Q: The target is a glutaredoxin domain-containing protein from Anaerofustis, with this sequence: MKVTIYGMHKCINCRETMELFDSKKISYDFIEITDSTTTMKEFLKYRDNEKLFEEVKKENKIGIPFFVFEDGFKTLDIDKAINVIENN

The starting design is a 79-residue minibinder: SFDMADFDPKEVASLRQMAIFIVNPFLNDPNPEYRRLAREHPEFRADVERLGELVASGDADTAEADELAIKVLNTYFEN

The two are predicted to dock like this:
Amino acid sequence: MKVTIYGMHKCINCRETMELFDSKKISYDFIEITDSTTTMKEFLKYRDNEKLFEEVKKENKIGIPFFVFEDGFKTLDIDKAINVIENN
Amino acid sequence: SFDMADFDPKEVASLRQMAIFIVNPFLNDPNPEYRRLAREHPEFRADVERLGELVASGDADTAEADELAIKVLNTYFEN
């Protein structure tokens, strides 16, 4: 199952996620949220409208890495993302 | 770099929130990355300190705070 990761290369958690996914041979697309206004707006649309970001917003955190699956499943939790990929 | 004119008010508020999150450790915690940015980019240090002042005085919802937030984010994201 293909996963899209919204993040920043500057972010250590995002880099560690990509290293782990590469080592496990997991296919993913990485979207650098700081690449353009358009890309940032795409991310903010999720961040401002999806319930899973509720606590992130209360803590003023950015909310990356953020995982979006082709079937519509979304999570901020790398362990849940890996579990979905490995049990699919 | 981001231009504030390209974002609607809700998006600007979200970017300001992120900027405040990013600067808070710099103001209260010895983070080597923030210290490097402040040393290498003197305007970044000034902008962070001014944004912190506006937040502390309850003026975070101002045009000045929005402008500073975008400047801070641009330097932070690009370095």

Where do they meet?

A: The target site combines helical residues, including T37, M40, K41, L44, R47 and D48, with loop residues such as M8, K10, T34 and N60 to I62. The binder's first helix lies across it, flanked by F2 and F7 from the opening loop and Y76 and F77 from the last helix. All structures and binding outcomes here are computed, with none measured in the lab.

Q: Each trial alters the binder and is compared with the reference, the best design so far. Does N24R do anything to predicted binding?

A: Yes, it strengthens it, and this variant becomes the reference. Position 24, in the first helix, has no stable contact with the target as either asparagine or arginine, so the contacts leave the gain unexplained.

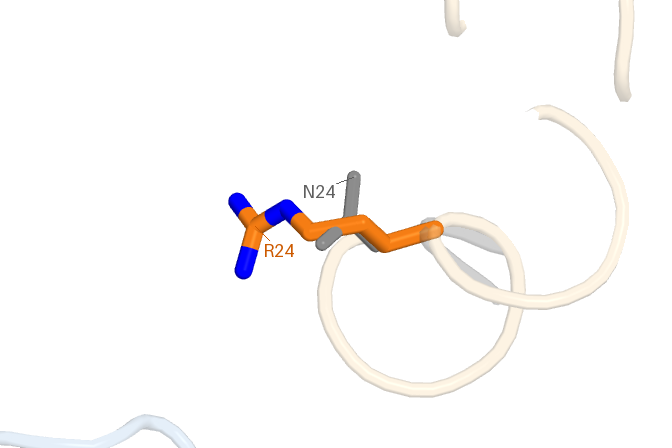
N24R, with no target residue near enough to draw; close-ups show old side chains in gray, new ones in orange and target residues in blue. In every panel, a dashed line is a polar contact in that particular model; the text follows the consensus of the predictions, so the two can differ.

Q: How does D6S+D8I+Y76D stack up against the reference?

A: Far behind it in predicted binding, with no reliable placement on the target. In the reference, D6 makes a backbone hydrogen bond to target K41, which D8 only grazes, while Y76 rests against target K10 and makes a backbone hydrogen bond to it. Losing the tyrosine ring may matter, but the substitutions cannot be separated.

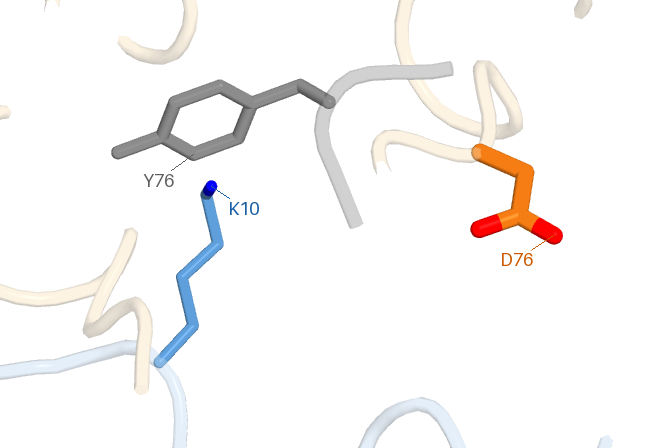
Y76D beside target K10, with the variant overlaid on the earlier pose.

Q: Is K10Q+E11Q+F77V expected to enhance or reduce affinity?

A: It is expected to do neither, so the reference stays. Binder Q10 touches target D48 as the lysine did. Q11 gives up the salt bridge to target K41 but still lies against K41 and L44, and V77 keeps target T34 while losing M8. The salt bridge looks dispensable, perhaps because water competes for such charge pairs.

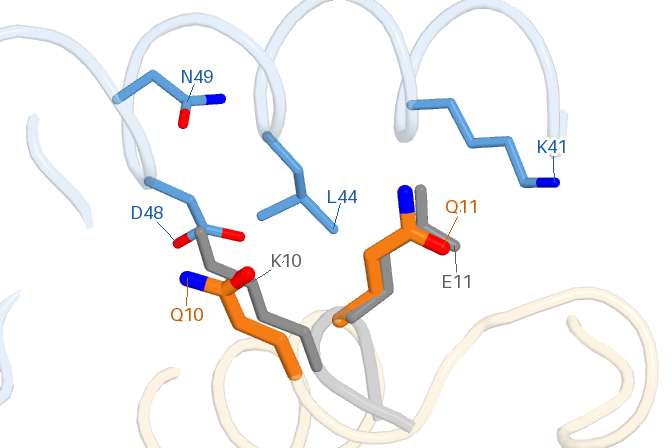
E11Q and K10Q with target K41, L44, D48 and N49.

Q: Does F7V+M18Q+Y76L change predicted binding at all?

A: Yes, it weakens it greatly, and the complex becomes uncertain. In the reference, F7 covers target T37, M40 and K41, M18 meets R47 and I62, and Y76 leans on target K10. Removing both rings and making position 18 polar plausibly strips away nonpolar contact, though no one change can be blamed.

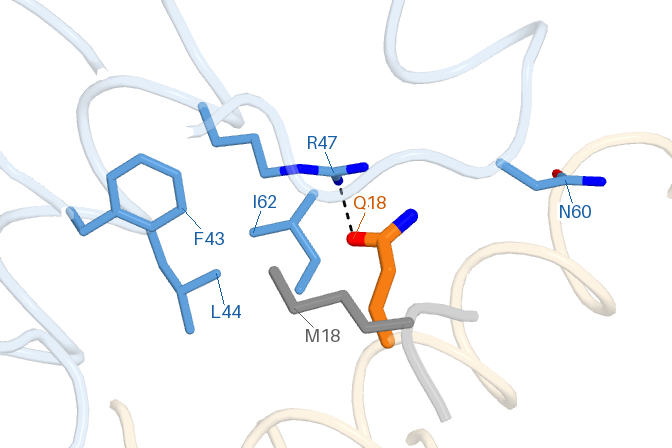
M18Q among target F43, L44, R47, N60 and I62.

Q: Where does S14R stand against the reference?

A: Far behind in the prediction. The small serine in the first helix hydrogen-bonds to target D48. Arginine forms a salt bridge with D48, but also brings its positive charge near target R47 and K57. Repulsion and added bulk probably outweigh the new pairing.

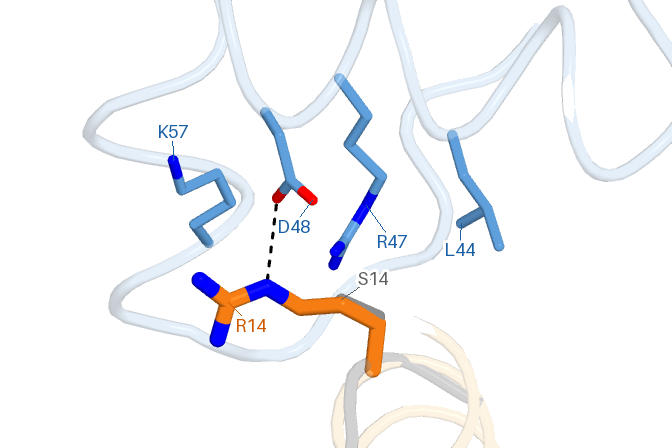
S14R with target L44, R47, D48 and K57.

Q: Should F77V alone raise or lower affinity?

A: It is predicted to do neither, and it is not kept. Valine again holds on to target T34 and lets go of M8, while contacts along the first helix shift, with Q17 gaining a hydrogen bond to target R47. A smaller nonpolar side chain seems adequate at 77.

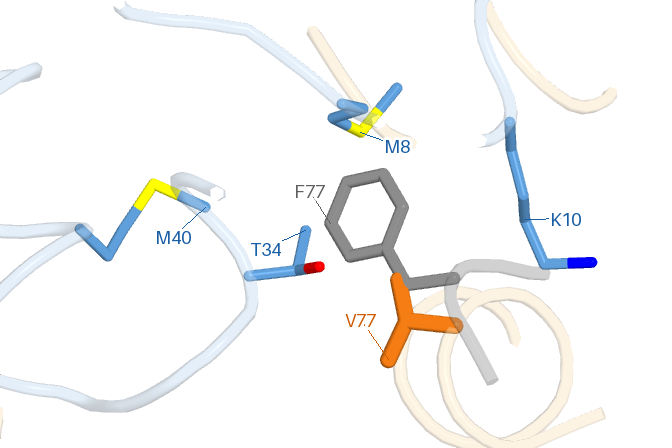
F77V with target M8, K10, T34 and M40.

Q: Does E11L+M18L+Y76M have any effect on modelled binding?

A: Yes, it weakens it sharply, leaving no trustworthy pose. The changes replace the residues that meet target K41 and L44, R47 and I62, and K10, respectively. All the replacements are hydrophobic, which suggests that nonpolar character is not enough without the fitting shape. Which one does the harm is unclear.

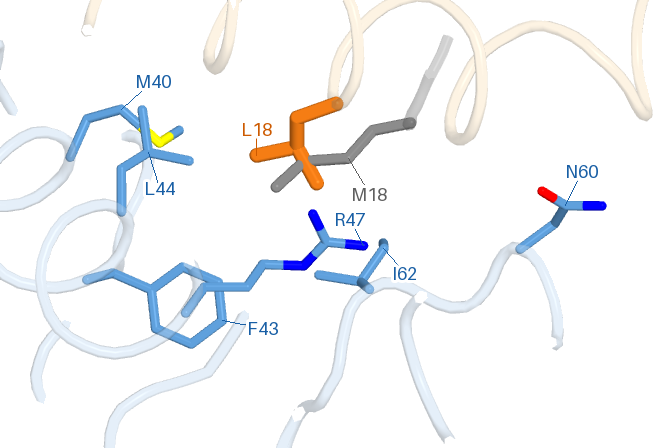
M18L among target M40, F43, L44, R47, N60 and I62.

Q: How does D8R+Q17E+F77Q compare with the reference?

A: Its predicted binding is far behind. R8 finds no lasting partner. E17 trades glutamine's hydrogen bond to target N60 for a salt bridge with R47, and Q77 swaps nonpolar contact with target M8 and T34 for hydrogen bonds to the backbone of T34 and D35. Binder F7 also loses target M40. The new polar links apparently fail to repay what is lost.

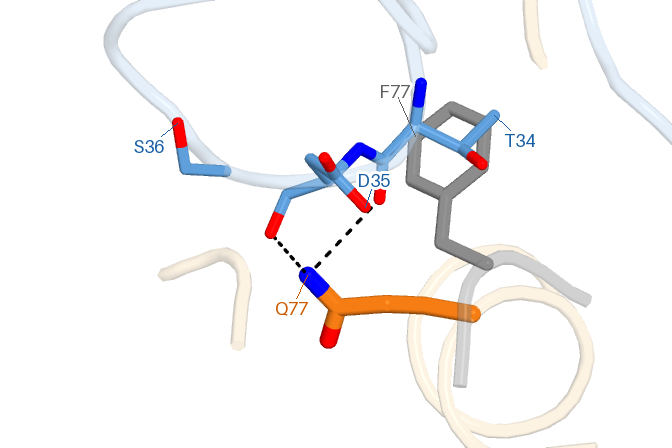
F77Q near target T34, D35 and S36, with the old binder overlaid on the new pose.

Q: Is F2L+K10H+F77M expected to help or hurt affinity?

A: It is expected to hurt it badly. F2 spreads over target T34, S36, T37 and M40, whereas leucine reaches only M40. H10 adds a hydrogen bond to target D48, and M77 keeps M8 and T34 and adds M40. The lost ring at position 2 is a natural suspect, though it is not tested alone.

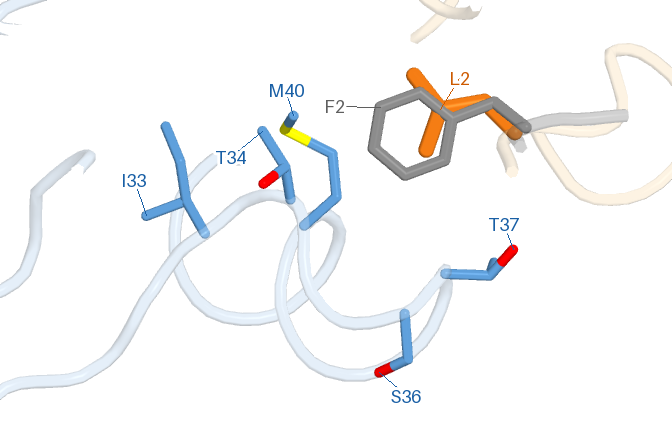
F2L with target I33, T34, S36, T37 and M40.

Q: Does M18W do anything to predicted binding?

A: Yes, it weakens it severely. Methionine, midway along the first helix, lies against target R47 and I62. Tryptophan keeps I62, leaves R47 and reaches M8, I33 and M40, while binder Y76 loses its backbone hydrogen bond to target K10. The large, rigid ring may disturb a fit that suits the flexible methionine.

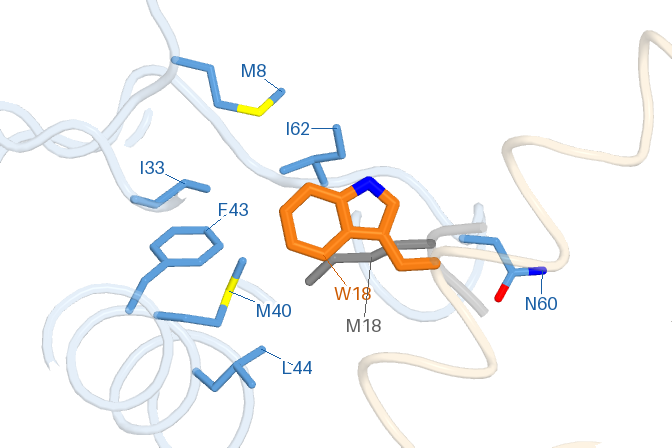
M18W among target M8, I33, M40, F43, L44 and I62.

Q: How does Q17R measure up to the reference?

A: It falls far behind in predicted binding. Glutamine touches and hydrogen-bonds to target N60, whereas arginine leaves N60 for a salt bridge with D48. Opposite charges at 17 have each gained a salt bridge in a losing variant, so neutral glutamine may better suit this mixed-charge surface.

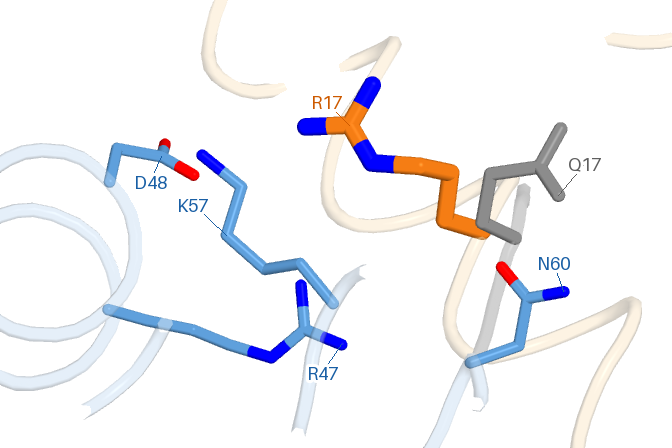
Q17R with target R47, D48, K57 and N60.

Q: Is E11Q+F21S+P25T expected to enhance or reduce affinity?

A: It is expected to enhance it, and becomes the reference, with R24 retained. Q11 touches target K41 without a salt bridge and leaves L44. F21 lay against target N60 and K61, and the smaller serine keeps only N60. T25 hydrogen-bonds to the backbone of N60, where proline made no stable contact. Binder Q17 moves from N60 to bond with target R47 and touch K57.

Small polar side chains may let the helix settle against this loop, and removing proline may steady the helix. E11Q was earlier part of a neutral combination, which hints at positions 21 and 25, but neither is isolated.

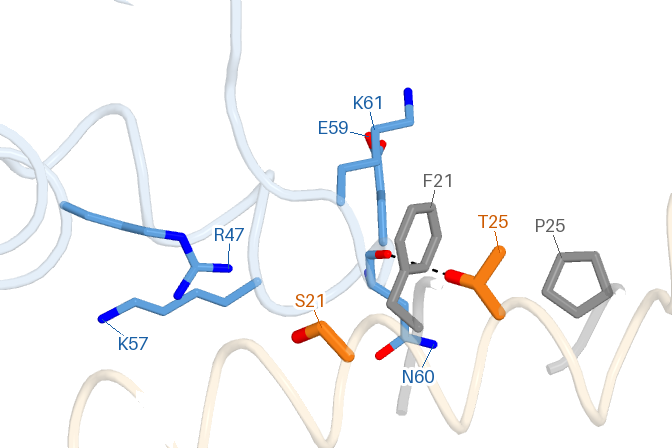
F21S and P25T with target R47, K57, E59, N60 and K61.

Q: Does D6E+E33R+F77M alter modelled binding?

A: Yes, it weakens it greatly. E6 keeps the backbone hydrogen bond to target K41 and adds a bond to T37, and M77 retains the phenylalanine's partners. However, R33 in the second helix loses glutamate's salt bridge to target K10, and binder F2 slips off target S36 and T37. Either loss could contribute.

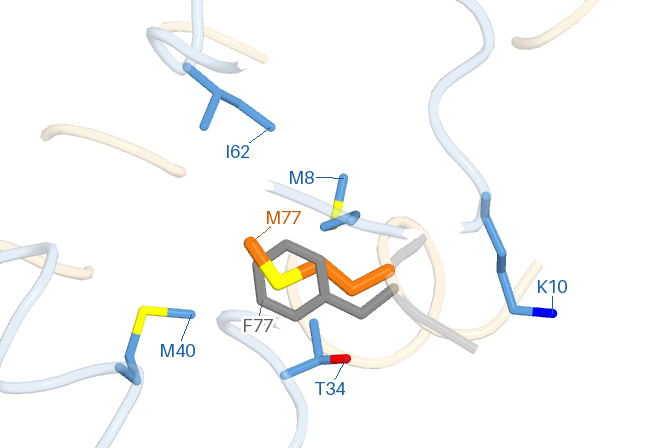
F77M with target M8, K10, T34, M40 and I62.

Q: How does M18F+Y76A+F77M stack up against the reference?

A: Far behind, by prediction. F18 keeps target F43 and I62 and adds I33, M40 and L44, but leaves R47, as tryptophan did. A76 only brushes target K10, losing the backbone hydrogen bond and I62, and M77 retains just T34. Extra contact at 18 seems unable to offset a loosened last helix, and may itself be disruptive.

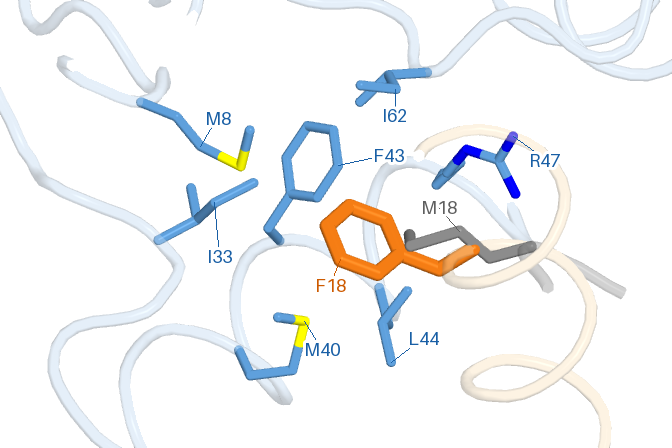
M18F among target I33, M40, F43, L44, R47 and I62.

Q: Should S14T+Q17P+M18I increase or decrease affinity?

A: A large decrease is expected. T14 still bonds to target D48 but loses L44, P17 gives up R47 and K57, and I18 loses F43. Further along, binder R24 and T25 both lose their hold on target N60. Proline and beta-branched residues tend to destabilize helices, so together they may distort this one.

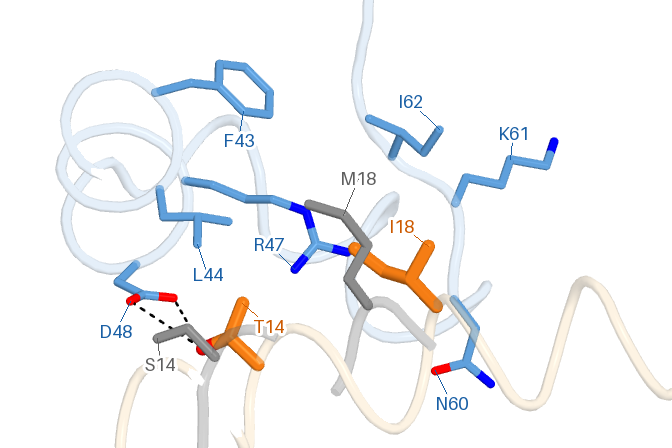
M18I and S14T with target F43, L44, R47, D48, N60 and I62.

Q: Does L15F+S21N+E33A make a difference to predicted binding?

A: Yes, it weakens it heavily, and no dependable pose emerges. In the reference, L15 nestles against target M40 and L44, S21 touches N60, and E33 pairs with target K10. Crowding at 15 or the missing salt bridge could be responsible. Size alone is a doubtful explanation at 21, where phenylalanine once fitted.

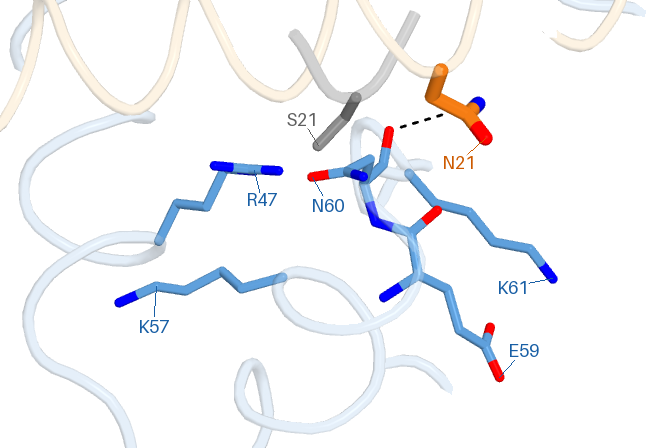
S21N with target R47, K57, E59, N60 and K61.

Q: Where does F7Y+K10E+S14V rank against the reference?

A: Far behind in predicted binding, with its position on the target unresolved. Tyrosine adds a hydroxyl to the ring covering target T37, M40 and K41. Binder K10 only skims target N49, but glutamate there could repel D48, and valine's side chain cannot replace serine's hydrogen bond to D48. These remain guesses without a reliable structure.

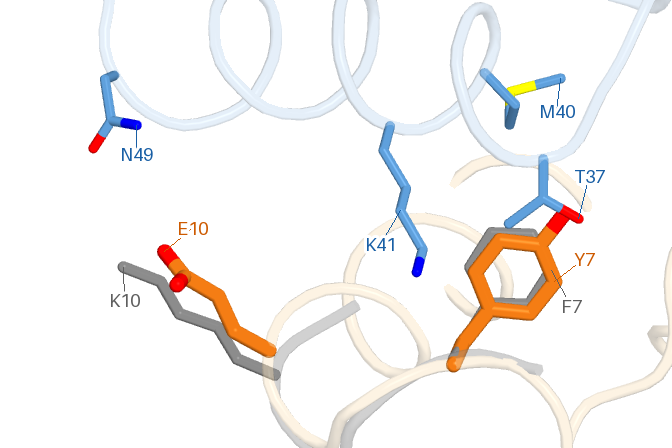
F7Y and K10E near target T37, M40, K41 and N49, with the variant overlaid on the earlier pose.

Q: Is K10Y+M18A+E33K expected to enhance or reduce affinity?

A: It is expected to reduce it greatly, again without a credible pose. Alanine is probably too short to fill methionine's place against target F43, R47 and I62, and K33 puts a positive charge where glutamate paired with target K10. Y10 adds bulk at the interface's edge. Their separate effects are unknown.

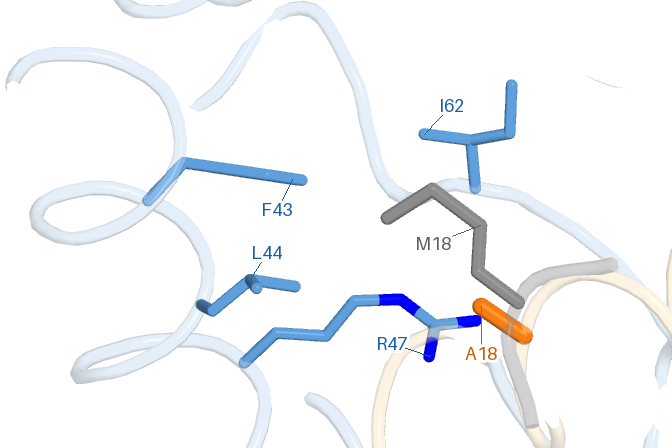
M18A near target F43, L44, R47 and I62, with the variant overlaid on the earlier pose.

Q: Which design comes out best overall?

A: The one carrying E11Q+F21S+N24R+P25T. Its predicted binding is far better than the starting design's, and its interface is modelled with confidence. Its sequence is: SFDMADFDPKQVASLRQMAISIVRTFLNDPNPEYRRLAREHPEFRADVERLGELVASGDADTAEADELAIKVLNTYFEN

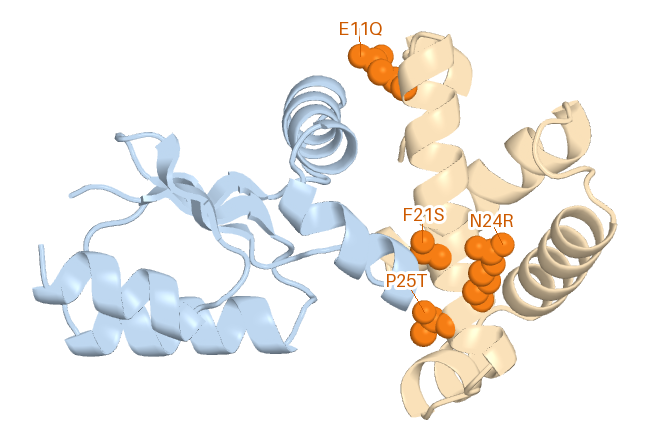
The final complex, with the target in pale blue, the binder in pale orange and side chains that differ from the start as orange spheres.

Q: What does this target want from a binder?

A: The predictions favor nonpolar cover around target T37, M40 and L44, supplied by binder F2, F7 and L15, and a flexible methionine at 18 against target F43, R47 and I62. Every variant replacing that methionine fares far worse, though only tryptophan is tried alone. Target K10 appears to want binder Y76 and an acidic residue at 33, on evidence from combined substitutions. Position 77 tolerates a smaller nonpolar residue, and 11 needs no charge.

Along the polar side, the predictions favor neutral hydrogen-bonding residues: binder S14 for target D48, Q17 for R47, and S21 with T25 at the N60 loop. Arginine helps at 24, although it touches N60 only after later changes. They argue against arginine at 14 or 17, a bulky ring at 18 and, less certainly, proline in the first helix. A new salt bridge or broader contact is a poor bargain when it disturbs the surrounding fit.